Engineer: How does a nanobody cover a greasy patch edged with negative charge? The target is a Knr4/Smi1-like domain-containing protein from Bacteroidota, where a helix carries phenylalanines beside acidic residues.

Target: MTEFTLKWRFTEEEYDCLPEQHLNEFKPLDKVGAEFLADFLSDCKVHSKLPFKNGMFRNLDKAKILENNDKEITKWLYQRTIPFEKEVFLSWDGNNGMITKWKFVVKYWNSIFYGGADDLTVFDQSLEWILFFFHEDEIHFGTNKNYEPIAEFDEEWFVI

Starting nanobody: AVQLQASGGGFVQPGGSLRLSCAASGFTHPLSIDGWFRQAPGKEREFVSAIGRMPEKTYYADSVKGRFTISRDNSKNTVYLQMNSLRAEDTATYYCARNLRLDVNSILTPSGYDVWGQGTQVTVSS

Folding the sequences together gives this model.
Amino acid sequence: MTEFTLKWRFTEEEYDCLPEQHLNEFKPLDKVGAEFLADFLSDCKVHSKLPFKNGMFRNLDKAKILENNDKEITKWLYQRTIPFEKEVFLSWDGNNGMITKWKFVVKYWNSIFYGGADDLTVFDQSLEWILFFFHEDEIHFGTNKNYEPIAEFDEEWFVI
Amino acid sequence: AVQLQASGGGFVQPGGSLRLSCAASGFTHPLSIDGWFRQAPGKEREFVSAIGRMPEKTYYADSVKGRFTISRDNSKNTVYLQMNSLRAEDTATYYCARNLRLDVNSILTPSGYDVWGQGTQVTVSS
Repeated sequence: MTEFTLKWRFTEEEYDCLPEQHLNEFKPLDKVGAEFLADFLSDCKVHSKLPFKNGMFRNLDKAKILENNDKEITKWLYQRTIPFEKEVFLSWDGNNGMITKWKFVVKYWNSIFYGGADDLTVFDQSLEWILFFFHEDEIHFGTNKNYEPIAEFDEEWFVI
Repeated sequence: AVQLQASGGGFVQPGGSLRLSCAASGFTHPLSIDGWFRQAPGKEREFVSAIGRMPEKTYYADSVKGRFTISRDNSKNTVYLQMNSLRAEDTATYYCARNLRLDVNSILTPSGYDVWGQGTQVTVSS
């Protein structure tokens, strides 16, 4: 955590200080890892149109962040039915990336995403869904097996 | 499970060339990163080069930049390390490795890799 540029969101008194036990589950990527993750999203053209490339997902859903609806957002994230212990990748930009568990995205989304400042993409190794926090206070969820990777994609991994 | 097999090592004179191969069996995830590391006797295993599958980015240790080229043939599920202008200090056992999960925060260290092949010996000597 010491080298993580966005550390202040989780550790400073003006913001929600996370319990150390939960903070230890936040695994920031170094710059090379963060760049790799962001470049993966770019090569797949995930955000070539916002929130997602046309036709990338068969199923889309969204939620809008309002002044007093934090509990409703937490519930909406919970309802995505992603396993709570699933490791997920977070990409803010080419300098900032992280690995954590889905349950902590559900619990701490409002420390992870700051409206007006951030765009944040969340996904896992299955590559079957993407969650996108948009800086205009919208959250978009896309899912299906209709994933269109850049060349060299091994189609057999879809069956596992 | 993914298995990796490195080959192509041998004896070569200074200034010579070798090409190492790392053949993988099993599934290759689009986020996979394949790396080459080397270990000389009495020394720790050190990073040499890496290549991502998607994105197709390459990484090199400063000591090998301009002399070594990493590449990939997806049809054969094989990664190559072309080693040119070899020097005595390149003498080592070379290992290929794969990071399957992005479980660690660095591509450039041995701890960033989950699966390792058996080594292949490169000896650069007169």

Analyst: Structures and binding effects here are computed predictions, not measurements. Numbering is sequential along each chain, with no antibody scheme. All three binding loops, CDR1 to CDR3, reach the target, and each step mutates the parent, the best design so far.

Engineer: Is Leu31Phe with Leu108Phe likely to gain or lose affinity?

Analyst: Likely to lose a great deal. In CDR1, Leu31 rests against target Phe36 and Phe40, while CDR3's Leu108 grazes target Val32. The variant has no reliable placement. Either ring might crowd the helix.

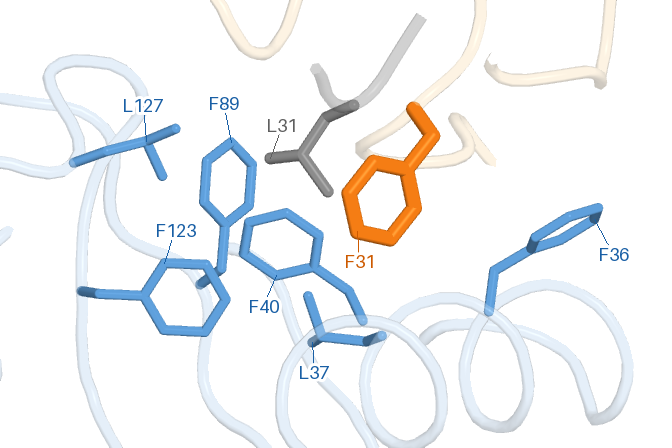
Leu31Phe near target Phe36 and Phe40, with the old side chain gray, the new orange and target residues blue. Here and below, any dashes link polar atoms that lie close in one sampled model; the description keeps to bonds found in a majority of the models.

Engineer: If only Arg53Leu and Met54Arg differ from the parent, does binding stay the same?

Analyst: No, it is predicted to fall sharply. In CDR2, Arg53 has no lasting partner, but Met54 lies against target Phe40 and Cys44. A charge may suit that nonpolar spot poorly, though neither mutation is isolated and the new pose is uncertain.

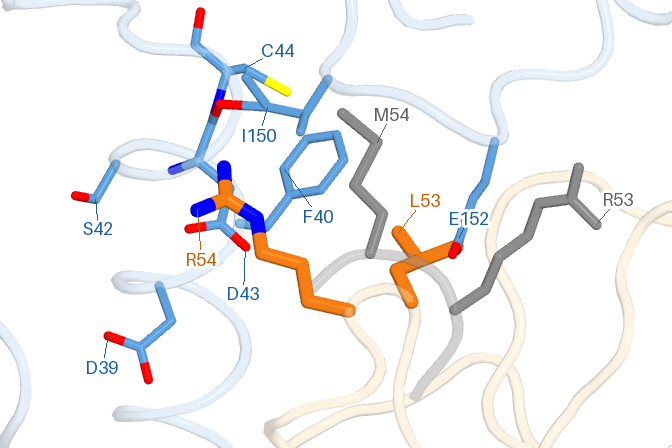
Arg53Leu and Met54Arg overlaid on the parent's pose, near target Phe40 and Cys44.

Engineer: Leu100Arg with Leu102Asn: stronger or weaker?

Analyst: Much weaker in the prediction, with no dependable pose. In CDR3, Leu100 hydrogen-bonds through its backbone to target Gln125, and Leu102 meets target Phe89. Two polar replacements plausibly deprive the loop of hydrophobic packing.

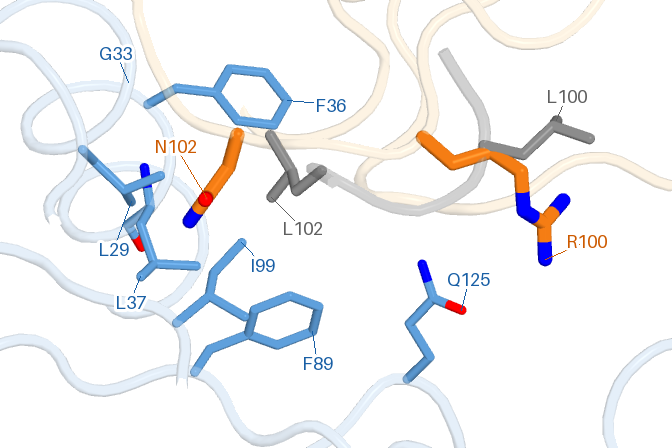
Leu100Arg and Leu102Asn on the parent's pose, near target Phe89 and Gln125.

Engineer: Does Leu102Tyr alone gain or lose affinity?

Analyst: It likely loses heavily. Where leucine touches target Phe89, the tyrosine variant cannot be placed with confidence. This position may tolerate added polarity or bulk poorly.

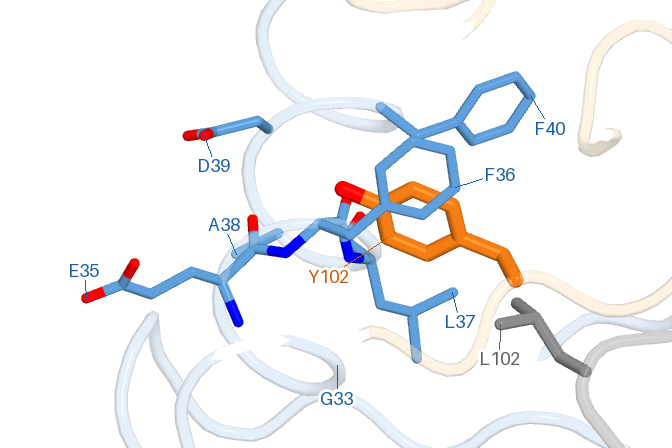
Leu102Tyr on the parent's pose, near target Phe36 and Leu37.

Engineer: Would binding hold with Gly52Asp and Pro55Lys?

Analyst: No, a steep drop is expected. In CDR2, Gly52 skims target Phe36, and Pro55 sits against target Phe36, Asp39 and Phe40. No convincing complex emerges. Replacing both a glycine and a proline could reshape the loop.

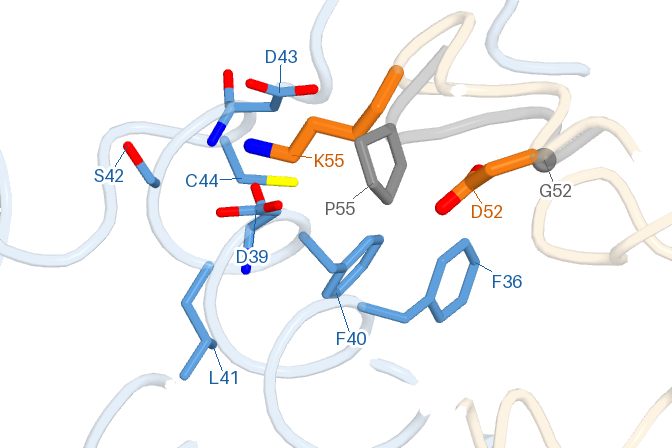
Gly52Asp and Pro55Lys on the parent's pose, near target Phe36, Asp39 and Phe40.

Engineer: Stronger or weaker with Ser106Gly and Ile107Leu?

Analyst: Stronger, as modelled, and this becomes the parent. In CDR3, Ser106 has no steady contact, whereas Gly106 hydrogen-bonds through its backbone to target Asp30. Leu107 keeps isoleucine's partners, target Val32 and Phe36. Binder Asn105 gains a bond to target Pro28's backbone, while binder Leu100 loses its bond to target Gln125 and binder Leu102 leaves target Phe89. The loop seems to resettle, and neither mutation can take sole credit.

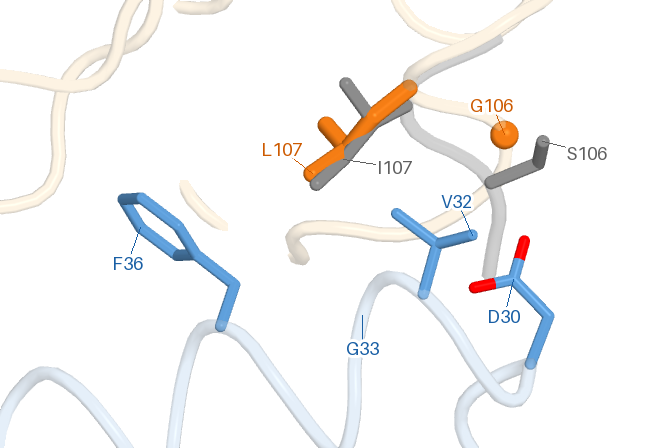
Ser106Gly and Ile107Leu near target Asp30, Val32 and Phe36.

Engineer: Is Leu107Gly likely to gain or lose affinity?

Analyst: Likely to lose a lot. Without a side chain, this position gives up target Val32 and Phe36. Other CDR3 contacts rearrange, with Val104 trading target Leu29 and Gly33 for Lys27, which suggests that leucine anchors the loop.

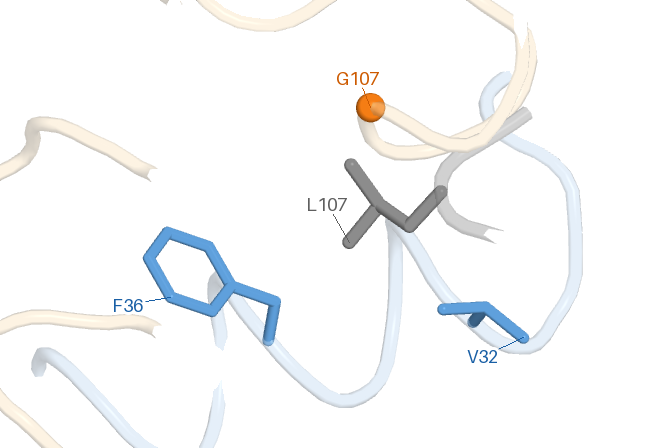
Leu107Gly beside target Val32 and Phe36.

Engineer: With just His29Tyr and Leu107Ile, is binding unchanged?

Analyst: No, computed binding decreases greatly. In CDR1, His29 hydrogen-bonds to target Gln125's backbone and touches target Leu127; tyrosine merely leans on that glutamine. Binder Ile107 still meets target Val32 and Phe36. The lost bond is a plausible cause, but isoleucine's different branching may also matter.

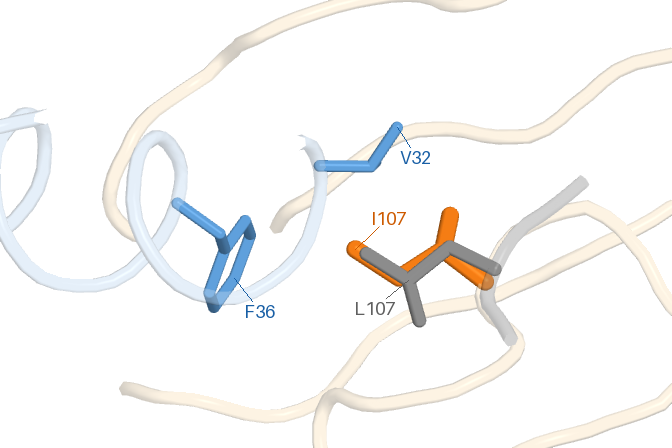
Leu107Ile beside target Val32 and Phe36.

Engineer: Which word fits Gly106Thr, stronger or weaker?

Analyst: Weaker, by prediction. The backbone bond to target Asp30 disappears, and binder Leu100 and Leu102 regain their starting contacts. Serine also lacks that bond, so glycine's backbone freedom may be what permits it.

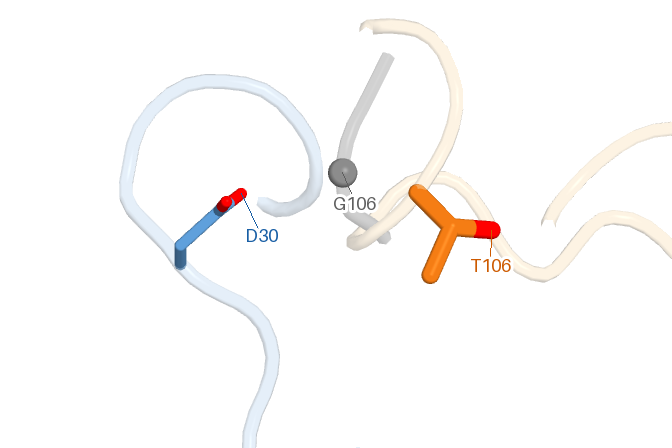
Gly106Thr beside target Asp30.

Engineer: Do His29Phe and Asn105Asp together gain or lose affinity?

Analyst: A large loss is likely, and the pose becomes uncertain. Phenylalanine cannot supply histidine's hydrogen bond to target Gln125. Binder Asn105 bonds to the backbone of target Pro28 and Asp30, and aspartate would remove its donor group while adding charge near an acid. Either could be responsible.

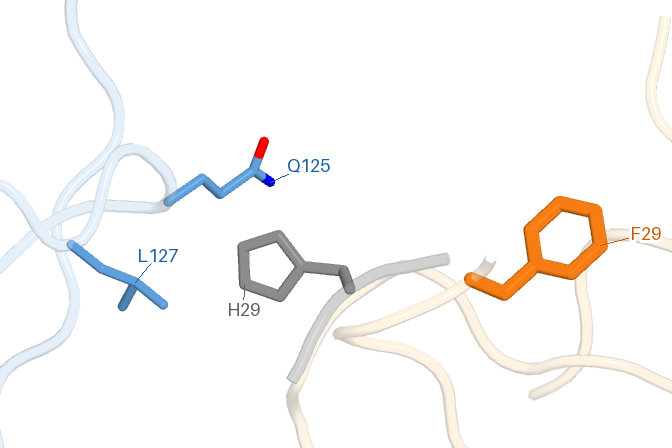
His29Phe on the parent's pose, near target Gln125 and Leu127.

Engineer: If Val104Ile is the only difference, does binding remain the same?

Analyst: Yes, it is expected to stay about level, so the parent is kept. In CDR3, Val104 touches target Leu29, Gly33 and Phe36. Isoleucine keeps the first and swaps the others for target Leu37 and Phe89, apparently an even trade.

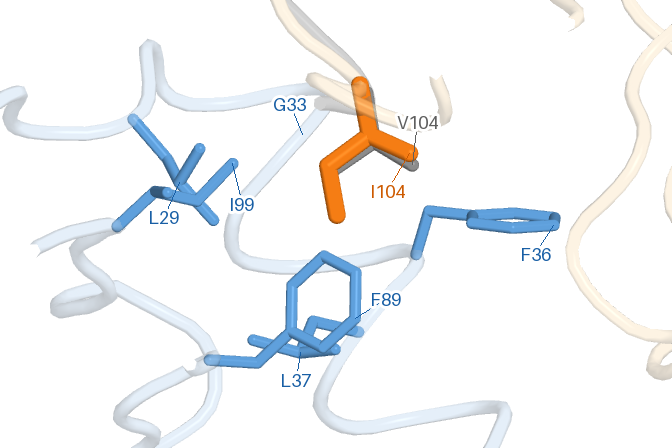
Val104Ile among target Leu29, Phe36, Leu37 and Phe89.

Engineer: Is binding stronger or weaker with Leu107Met?

Analyst: Far weaker, as computed. Methionine makes no stable contact where leucine meets target Val32 and Phe36, and the nanobody shifts position. Hydrophobicity alone seems insufficient; a compact, branched shape may fit better.

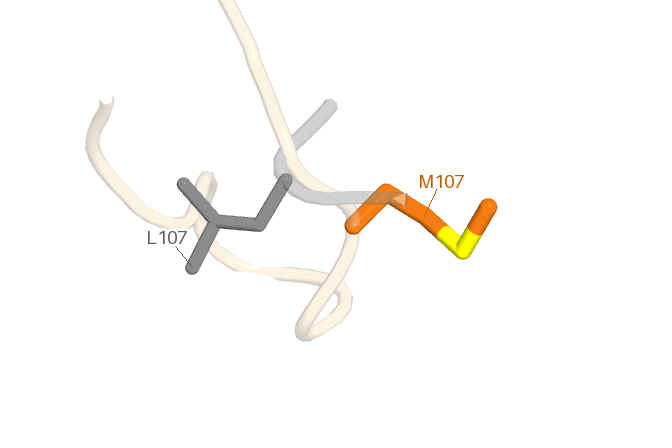
Leu107Met, with the parent overlaid on the variant's pose.

Engineer: Would Val104Phe gain or lose affinity?

Analyst: It likely gains, and becomes the parent. The ring reaches target Leu37 and Phe89, as isoleucine does, yet keeps both target Leu29 and Phe36. Contact with target Gly33 drops out, and binder Leu102 leaves target Gln125. An aromatic ring probably fills this hydrophobic pocket more fully than either smaller side chain.

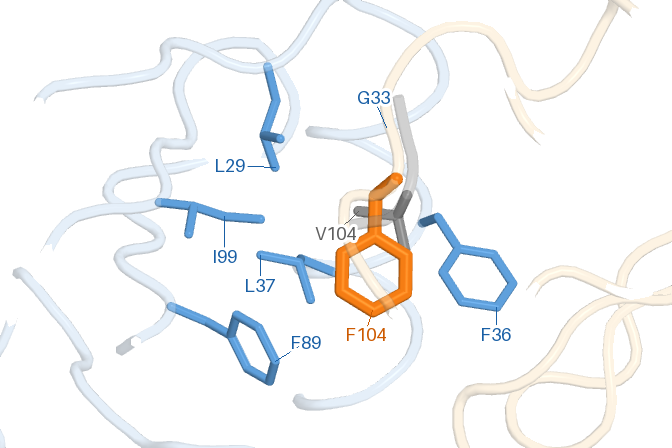
Val104Phe among target Leu29, Phe36, Leu37 and Phe89.

Engineer: Does Lys57Glu alone leave binding as it is?

Analyst: No, it is predicted to plunge. CDR2's Lys57 forms salt bridges with target Glu35 and Asp39, and the variant finds no credible pose. Glutamate presumably turns that attraction into repulsion.

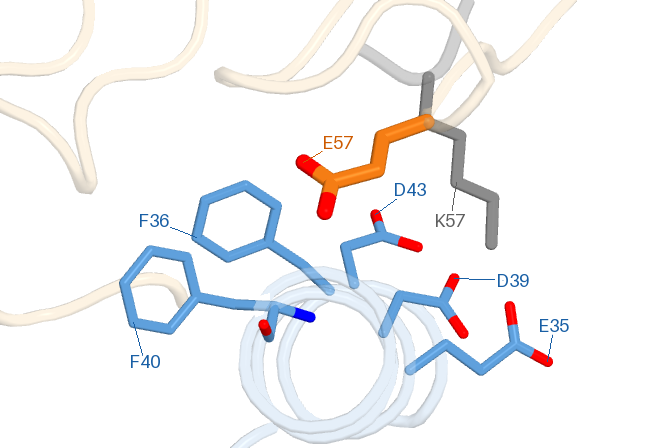
Lys57Glu near target Glu35 and Asp39.

Engineer: Met54Ile with Asp103Phe: stronger or weaker?

Analyst: Stronger in the prediction, so both carry forward. Binder Met54 touches target Phe40, and isoleucine adds target Asp43. CDR3's Asp103 only brushes target Leu29 and Ile99, whereas phenylalanine settles against the latter. Replacing a charge beside nonpolar residues may help, but the two contributions cannot be separated.

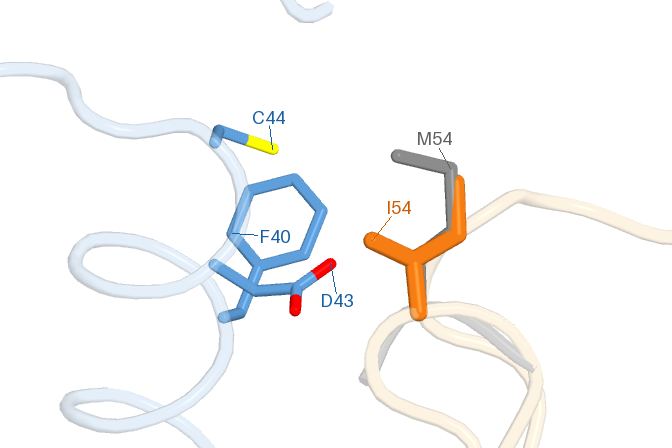
Met54Ile near target Phe40, Asp43 and Cys44.

Engineer: Which design ranks best overall?

Analyst: That variant, predicted to bind far better than the start. It carries Met54Ile, Asp103Phe, Val104Phe, Ser106Gly and Ile107Leu.

Its sequence: AVQLQASGGGFVQPGGSLRLSCAASGFTHPLSIDGWFRQAPGKEREFVSAIGRIPEKTYYADSVKGRFTISRDNSKNTVYLQMNSLRAEDTATYYCARNLRLFFNGLLTPSGYDVWGQGTQVTVSS

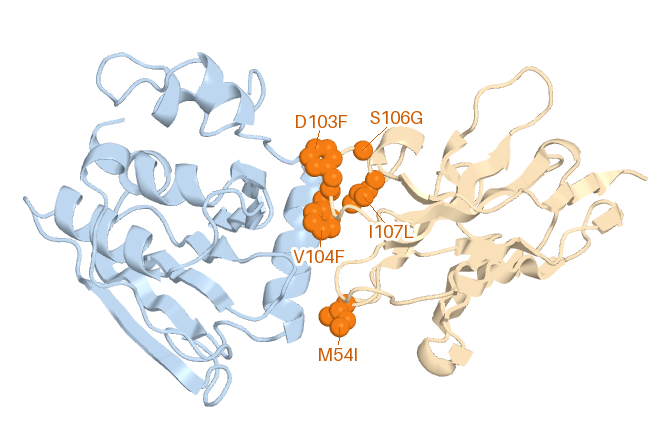
The whole final complex, target pale blue and binder pale orange, with side chains that differ from the start as orange spheres.

Engineer: What does this target want from a binder?

Analyst: The predictions favor a closely fitted hydrophobic center. That means an aromatic ring at binder position 104 against target Leu29, Phe36 and Phe89, and a branched leucine at binder position 107 against target Val32. Binder Leu31, Ile33, Ile54 and Pro55 cover the helix's phenylalanines, and binder Phe103 covers target Ile99.

Around that center, they favor specific polar partners: binder Lys57 for target Glu35 and Asp39, binder His29 and Asn105 for the target's backbone, and a flexible binder Gly106 for target Asp30.

On the binder, they argue against negative charge at 57, tyrosine at 102, threonine at 106, and glycine or methionine at 107. Larger rings at 29 or 31 and new charges in CDR2 also look risky, though that evidence comes only from paired mutations.